Q: The target is a DUF952 domain-containing protein from Evansella, possibly just one domain of it, and the binder is a nanobody.

Target sequence: MIYHILTAEEWEAALKEEQYWPESVDEEGYIHCFTDQQLKTADGSAYPPGKELVLLKIDSAKLDNLVIFEDLNESGTMYPHVYGYLNLDAVVSVTQIANNDTADLTKYIREA

Starting nanobody: EVQLVESGGGLVQAGGSLRLSCVASGITLSNRGLAWYRQPPGNERDWVATILLDQTAYADSVKGRFTVSRDNAKNTLYLQMNSLEPEDTATYYCWDHSHKIWGQGTLVTVSS

Co-folded model of the target and the binder:
């Protein structure tokens, strides 16, 4: 399972369009995702202040597009990148995140 | 064979309510993306509402008046339509994105 964080506005647009195609796909070629371990250390400052956020749990085996684990920013860890749009069929769960504290994202990870 | 069958349409006065049903046969309704569309007479098919997992989204013209829901035990998608207006007159279709199938449609006529 891999995870992605987006705004509630972006998620509503994805539901209407029946796919998720963020600007990062056009600009960088991929969607930045996280493993469950990487959610424990996710940096909340990367997200727009005051916007409602949504956490997607994604079954990478159901994705239409390739997932590559890579460290393009030389951060010291490999991140899963989806090279193309995210088909909504691959979304397993959708969780609302309060954007006032992102340091506690582990509470949104369900045990298997 | 796989089919979606809409029902619950009919003639109703403005301000009234109707509940549309879409029953699937030959498949279990997907929890990935089910939608209602409508086609007003002489116009194109327009998006109305989507349900995916526990998430819903609505066209601006129906927000607050229409509610989409799903009953997995009955294999049925619903559209509750309240405060109906003459502009809501259309043939309503259900759409299952995962299986790429449309229902046959149910006509809703709202008289002034």
């Amino acid at each position: 399972m891999i995870y992605h964080i987006l705004t509630a506005e972006e998620w509503e647009a994805a539901l209407k369009e029946e796919q998720y195609w963020p600007e990062s796909v056009d600009e960088e070629g991929y969607i930045h995702c996280f493993t469950d371990q990487q959610l424990k250390t996710a940096d909340g400052s990367a997200y727009p202040p005051g916007k409602e956020l949504v956490l997607l749990k994604i079954d990478s085996a159901k994705l239409d597009n390739l997932v590559i684990f890579e460290d393009l920013n030389e951060s010291g860890t490999m991140y899963p990148h989806v090279y193309g749009y995210l088909n909504l069929d691959a979304v397993v769960s959708v969780t609302q995140i309060a954007n006032n504290d992102t340091a506690d994202l582990t509470k949104y990870i369900r045990e298997a | 064979e796989v089919q979606l069958v809409e029902s619950g349409g009919g003639l109703v006065q403005a301000g009234g309510s109707l509940r549309l049903s879409c029953v699937a046969s030959g498949i279990t309704l997907s929890n990935r993306g089910l939608a209602w569309y409508r086609q007003p007479p002489g116009n194109e098919r327009d998006w109305v509402a989507t349900i995916l997992l526990d998430q819903t989204a609505y066209a601006d013209s129906v927000k607050g008046r229409f509610t989409v829901s799903r009953d997995n035990a009955k294999n049925t998608l619903y559209l509750q339509m309240n405060s109906l207006e003459p502009e809501d007159t259309a043939t309503y279709y259900c759409w299952d994105h995962s299986h790429k199938i449309w229902g046959q449609g149910t006509l809703v006529t709202v008289s002034s």

How does the starting design sit?

A: The structures are computed, and every effect on binding is a judgment drawn from a predicted interface, not a measurement. Numbering is sequential along each chain, not by an antibody scheme.

The binder's CDR2 covers a largely hydrophobic patch. L52 lies against target W11, L15 and L88, all in helices, and L53 against target V91, V92 and S93, where a loop enters a strand. Binder Q55 hydrogen-bonds to target W11 and rests against it and V94, while binder A57 meets target L15. Binder Y37 in the framework, and W95 and H97 in CDR3, hydrogen-bond to the target's loop residue E18. Framework W47 leans on target K16, and framework K63 forms a salt bridge with target E12.

Q: Would the binder's Q55Y variant bind better or worse than the starting design?

A: Worse, by prediction. The glutamine's hydrogen bond to target W11 may help anchor CDR2, and the bulkier tyrosine yields no reliable pose in this setting. The starting design remains the running best.

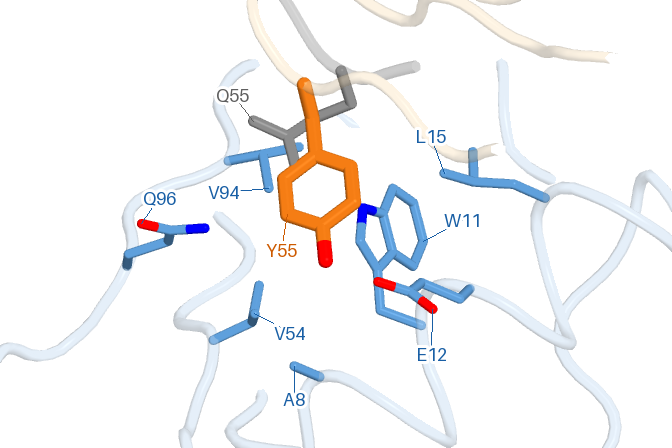
Q55Y near target W11, E12 and V94, with the old side chain gray, the new one orange and target residues blue. The close-ups each come from a single predicted structure, whose polar contacts are dashed; only those that persist from model to model count as bonds in the text.

Q: Does T56G improve on the running best?

A: No, predicted binding declines. This CDR2 threonine only grazes target L15, yet the variant cannot be placed with confidence. So little contact hardly explains the loss; perhaps glycine makes the loop too flexible.

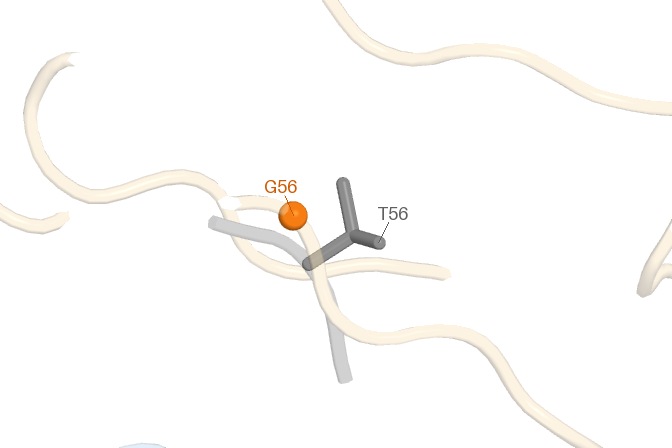
T56G, with no target residue close enough to be drawn.

Q: Tell me if L53I compromises binding.

A: Yes, it is predicted to. Leucine fits against target V91, V92 and S93, whereas the isoleucine variant has no dependable placement. The two are equally large and greasy, but isoleucine branches nearer the backbone, which suggests that shape matters here.

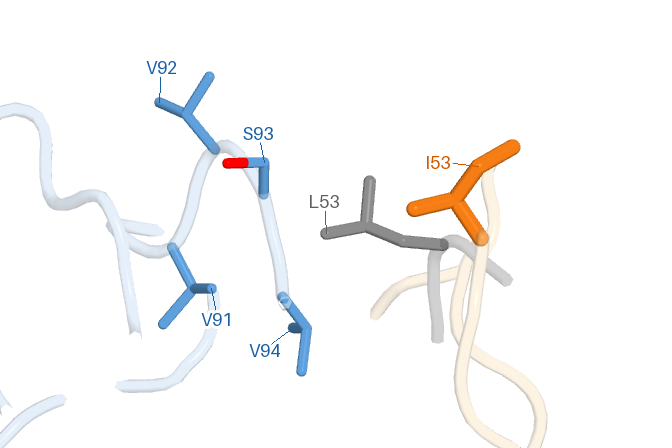
L53I laid onto the earlier design's pose, beside target V91, V92, S93 and V94.

Q: Is binding better after Q55G, or not?

A: It is predicted to be worse. Glycine has no side chain to bond with target W11 or cover V94, and the pose becomes uncertain. That surface probably needs something lying against it.

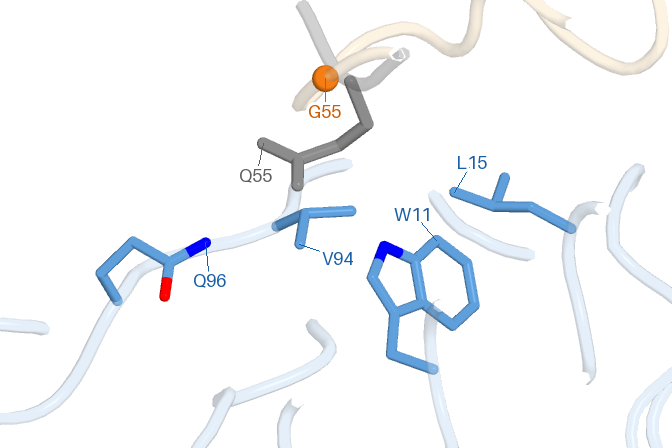
Q55G laid onto the earlier design's pose, near target W11, L15, V94 and Q96.

Q: Does L53T help or harm?

A: It harms predicted binding, and no convincing pose emerges. Threonine is shorter and more polar than leucine, so it probably covers target V91 to S93 poorly. It also shares isoleucine's early branch.

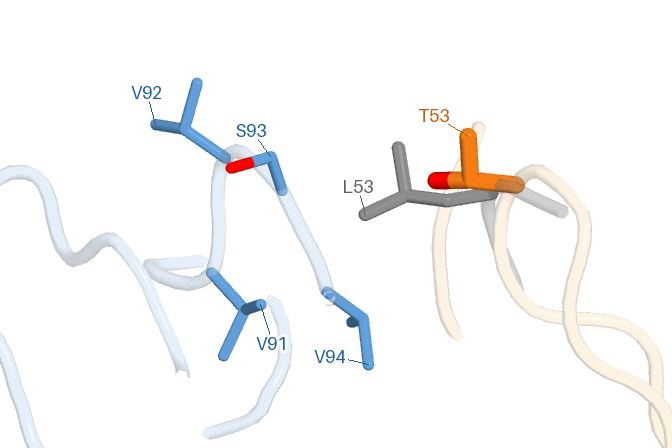
L53T laid onto the earlier design's pose, next to target V91, V92, S93 and V94.

Q: Would T50N bind better or worse than the running best?

A: Worse, as modelled. Binder T50 in CDR2 just brushes target L15, and with asparagine the complex is no longer reliably predicted. An amide may suit that hydrophobic neighbor less well, though the slight contact is thin evidence.

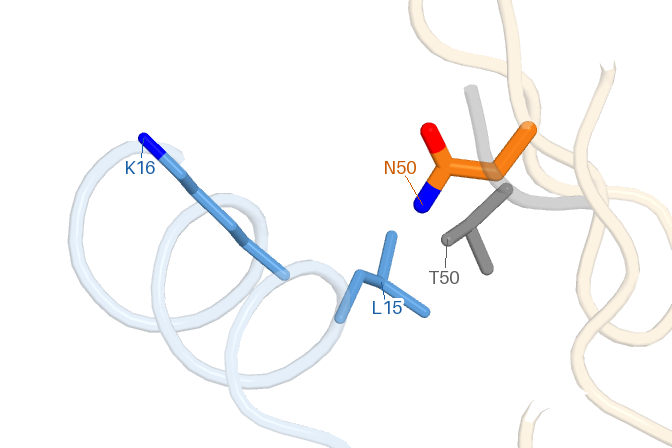
T50N, with target L15 and K16.

Q: Does H99N improve binding?

A: Yes, predicted binding improves, and this variant becomes the running best. Neither histidine nor asparagine at this CDR3 position keeps a steady contact with the target, so the contacts don't explain the gain. An effect on the loop's shape is possible.

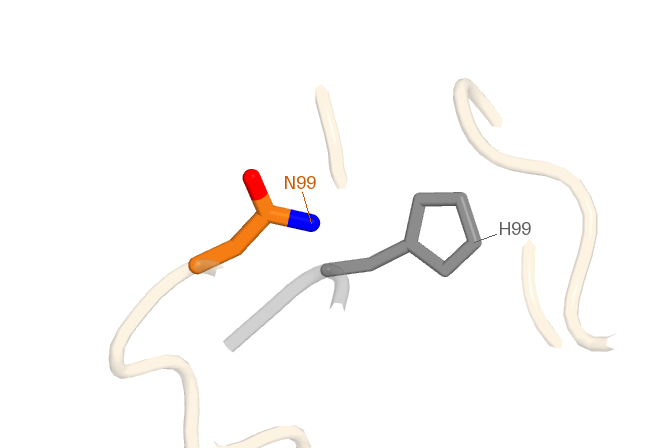
H99N, with no target residue near enough to show.

Q: Tell me if L52G/L53E compromises binding.

A: Yes, and the predicted loss is large, with no trustworthy pose. Glycine removes the side chain that meets target W11, L15 and L88, while glutamate brings a charge up to target V91 and V92. Either could spoil a hydrophobic contact, and their effects can't be separated.

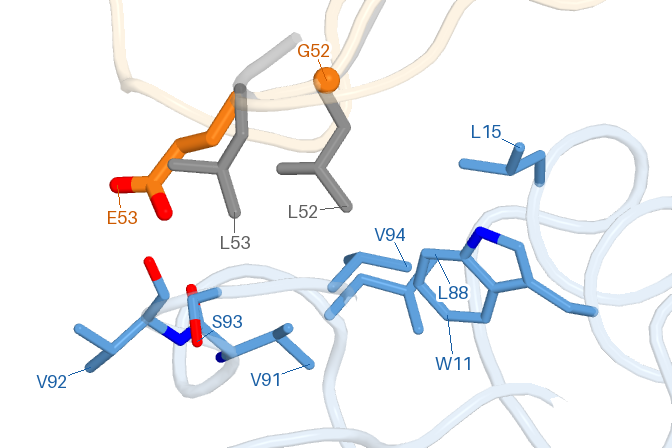
L52G/L53E laid onto the earlier design's pose, among target W11, L15, L88 and V91 to V94.

Q: Is binding better after L52F/Q55Y, or not?

A: Better, by prediction, and both mutations join H99N in the running best. Binder F52 keeps the leucine's contacts with target W11, L15 and L88 and also reaches V91 and V94. Binder Y55 gives up the hydrogen bond to target W11 for one to E12, and spreads over W11, E12, L15, V54, V94 and Q96.

The surroundings shift too. Binder R32 in CDR1 now meets target D89 and hydrogen-bonds to the backbone of target V91. Binder A57 moves from target L15 to E12, binder L53 loses target V91, and binder K63 loses its salt bridge.

The two rings plausibly cover the hydrophobic patch more fully. Q55Y alone fared worse in the starting design, so its value seems to depend on the rest of the binder. L52F has no solo variant, so neither mutation can take the credit.

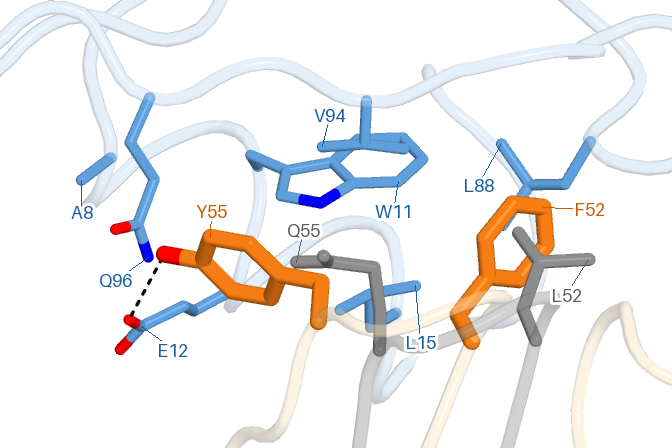
L52F/Q55Y, with target A8, W11, E12, L15, L88, V94 and Q96.

Q: Does R32L/T50W help or harm?

A: It harms predicted binding greatly, leaving the binder without a clear placement. Leucine cannot make the arginine's side-chain hydrogen bonds, and it offers no positive charge near target D89. Tryptophan may be too bulky where threonine only skims target L15. Either or both could be responsible.

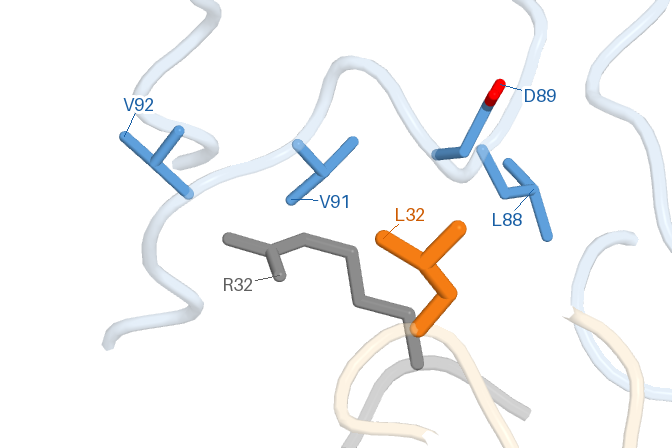
R32L laid onto the earlier design's pose, near target L88, D89, V91 and V92.

Q: Would L53I, now with F52 and Y55 present, bind better or worse than the running best?

A: Far worse, in the prediction. Leucine sits against target V92 and S93, while isoleucine makes only glancing contact with them and V91. Binder R32 also loses its contact with target D89. As before, the early branch seems to fit this stretch badly.

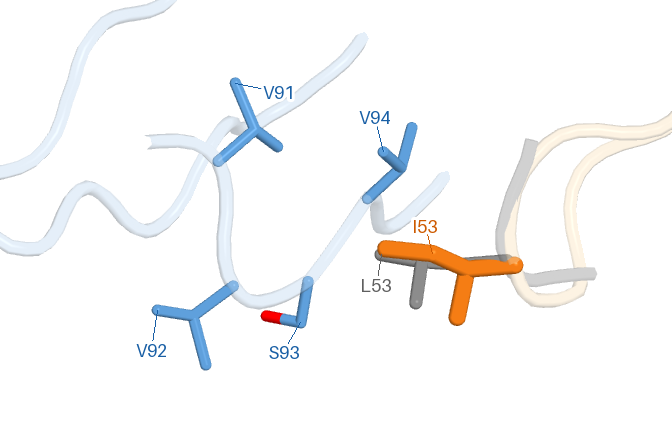
L53I beside target V91, V92, S93 and V94.

Q: Does F52M improve binding?

A: No, predicted binding falls sharply, and the pose is uncertain. Methionine is hydrophobic but slender and flexible. It probably cannot match the way the flat ring spans target W11, L15, L88, V91 and V94.

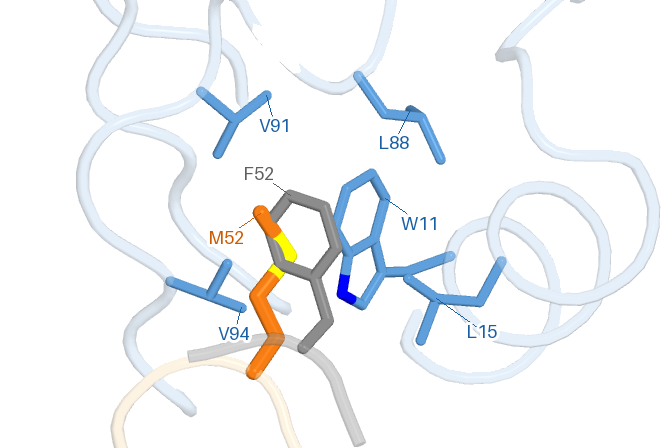
F52M among target W11, L15, L88, V91 and V94.

Q: Tell me if H97Y compromises binding.

A: Yes, severely, as modelled. The CDR3 histidine both touches target E18 and hydrogen-bonds to it. Tyrosine still touches E18 and adds contact with target L15, but its hydrogen bond goes to the L15 backbone instead. The longer side chain appears to overshoot the glutamate, and the new contacts do not compensate.

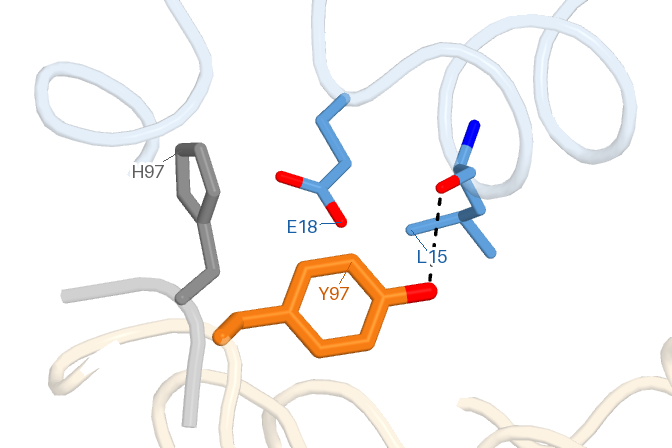
H97Y with target L15 and E18.

Q: Is binding better after Y55W, or not?

A: Predicted binding is about the same, so the running best keeps tyrosine. Tryptophan retains target W11, L15, V54 and V94 and adds A8, but loses Q96 and E12, including the hydrogen bond. With F52 present, a broad aromatic face seems to matter more than that particular bond.

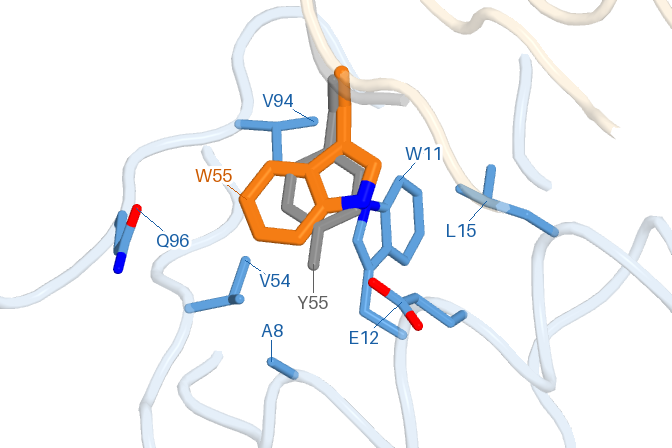
Y55W with target A8, W11, E12, L15, V54, V94 and Q96.

Q: Does F52I help or harm?

A: It does major harm to predicted binding, and the variant finds no settled position. Isoleucine is shorter than phenylalanine and is unlikely to reach from target W11 and L15 across to V91 and V94. As with methionine, being hydrophobic appears insufficient.

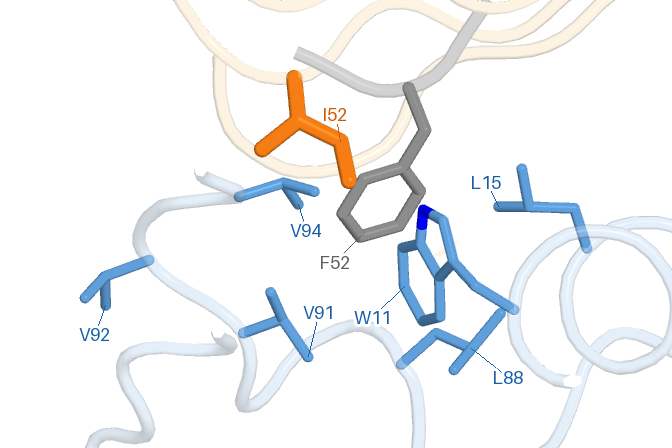
F52I near target W11, L15, L88, V91, V92 and V94.

Q: Would F52L/L53I bind better or worse than the running best?

A: Far worse, by prediction, with no reliable pose. The pair removes the ring from the hydrophobic patch and changes the side chain lying against target V92 and S93. L53I is already very costly alone, so this variant cannot show what the return to L52 costs.

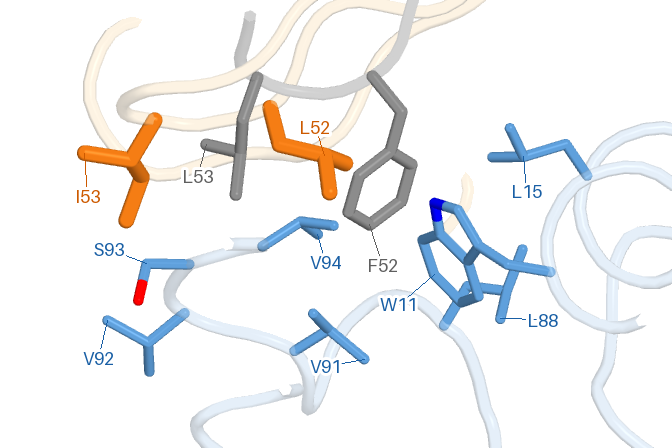
F52L/L53I with target W11, L15, L88 and V91 to V94.

Q: Does A57V improve binding?

A: No, predicted binding declines steeply. Valine keeps this CDR2 alanine's contact with target E12 and adds L15, but binder Y55 loses target Q96. The extra bulk may nudge the loop out of its seat, although the visible changes are modest for so large a drop.

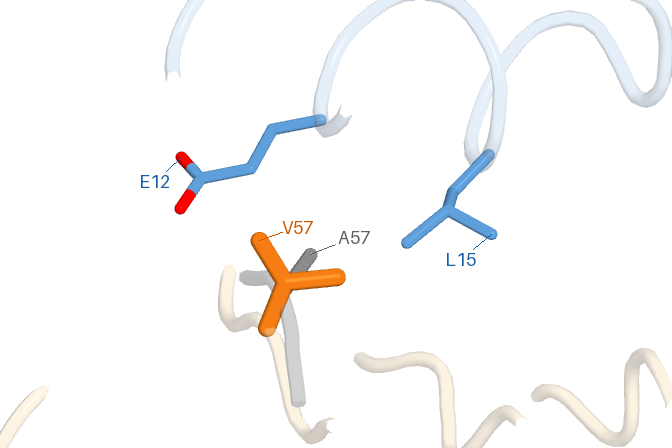
A57V next to target E12 and L15.

Q: Tell me if S30G compromises binding.

A: It doesn't; it strengthens predicted binding and enters the running best. Neither serine nor glycine at this CDR1 position has a lasting contact with the target, so there is no direct explanation. Glycine might let the loop carrying binder R32 settle more comfortably.

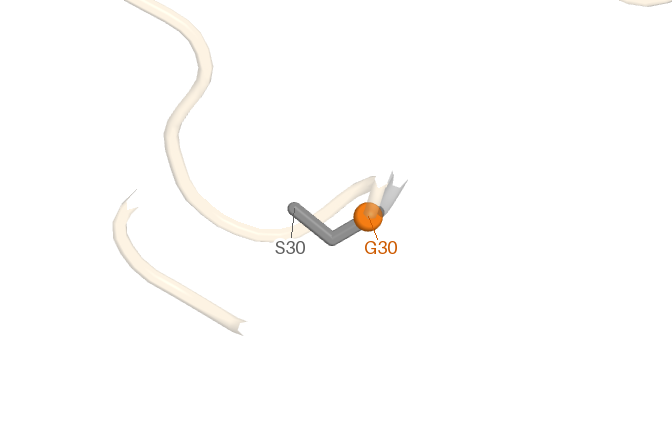
S30G, with no target residue close enough to appear.

Q: Which design is best overall?

A: The one carrying S30G/L52F/Q55Y/H99N. It is predicted to bind far better than the starting design, though its modelled interface is only moderately confident.

Final nanobody: EVQLVESGGGLVQAGGSLRLSCVASGITLGNRGLAWYRQPPGNERDWVATIFLDYTAYADSVKGRFTVSRDNAKNTLYLQMNSLEPEDTATYYCWDHSNKIWGQGTLVTVSS

Binder F52 and Y55 cover the hydrophobic patch, and the salt bridge from binder K63 to target E12 is present again. Binder R32 hydrogen-bonds to the backbones of target D89 and V91, although it also lies near the like charge of target K62.

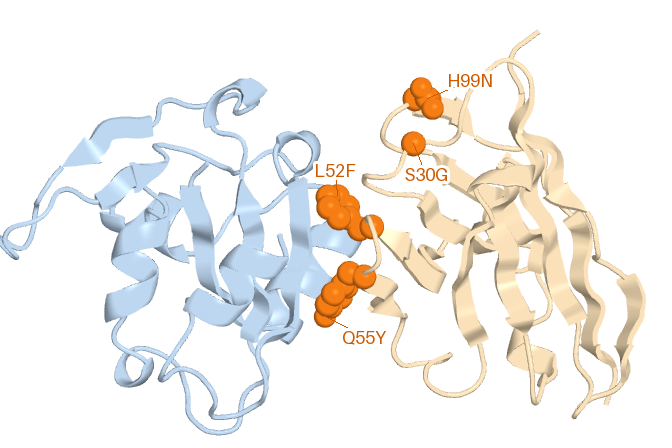
The whole final complex, with the target pale blue, the binder pale orange and the side chains that differ from the start as orange spheres.

Q: What does this target want from a binder?

A: The predictions favor a closely fitted, aromatic CDR2 over the patch around target W11, L15, L88 and V94. That means phenylalanine at binder 52 and, in its company, tyrosine or tryptophan at 55. They favor leucine at 53 against target V92 and S93, and a small alanine at 57 beside target E12.

Around this core, they favor keeping the binder's hydrogen-bond donors H97 and W95 at target E18, and R32 by the backbone of target D89 and V91. Binder W47 and K63 add contacts with target K16 and E12. Only H97 among these is tested alone. Binder G30 and N99 are favored too, without any steady contact to show why.

The predictions argue against methionine or isoleucine at 52, early-branching side chains at 53, glycine at 55 or 56, asparagine at 50, valine at 57 and tyrosine at 97. Hydrophobicity or an added contact is not enough on this surface, where the favored side chains are those that fit alongside their neighbors.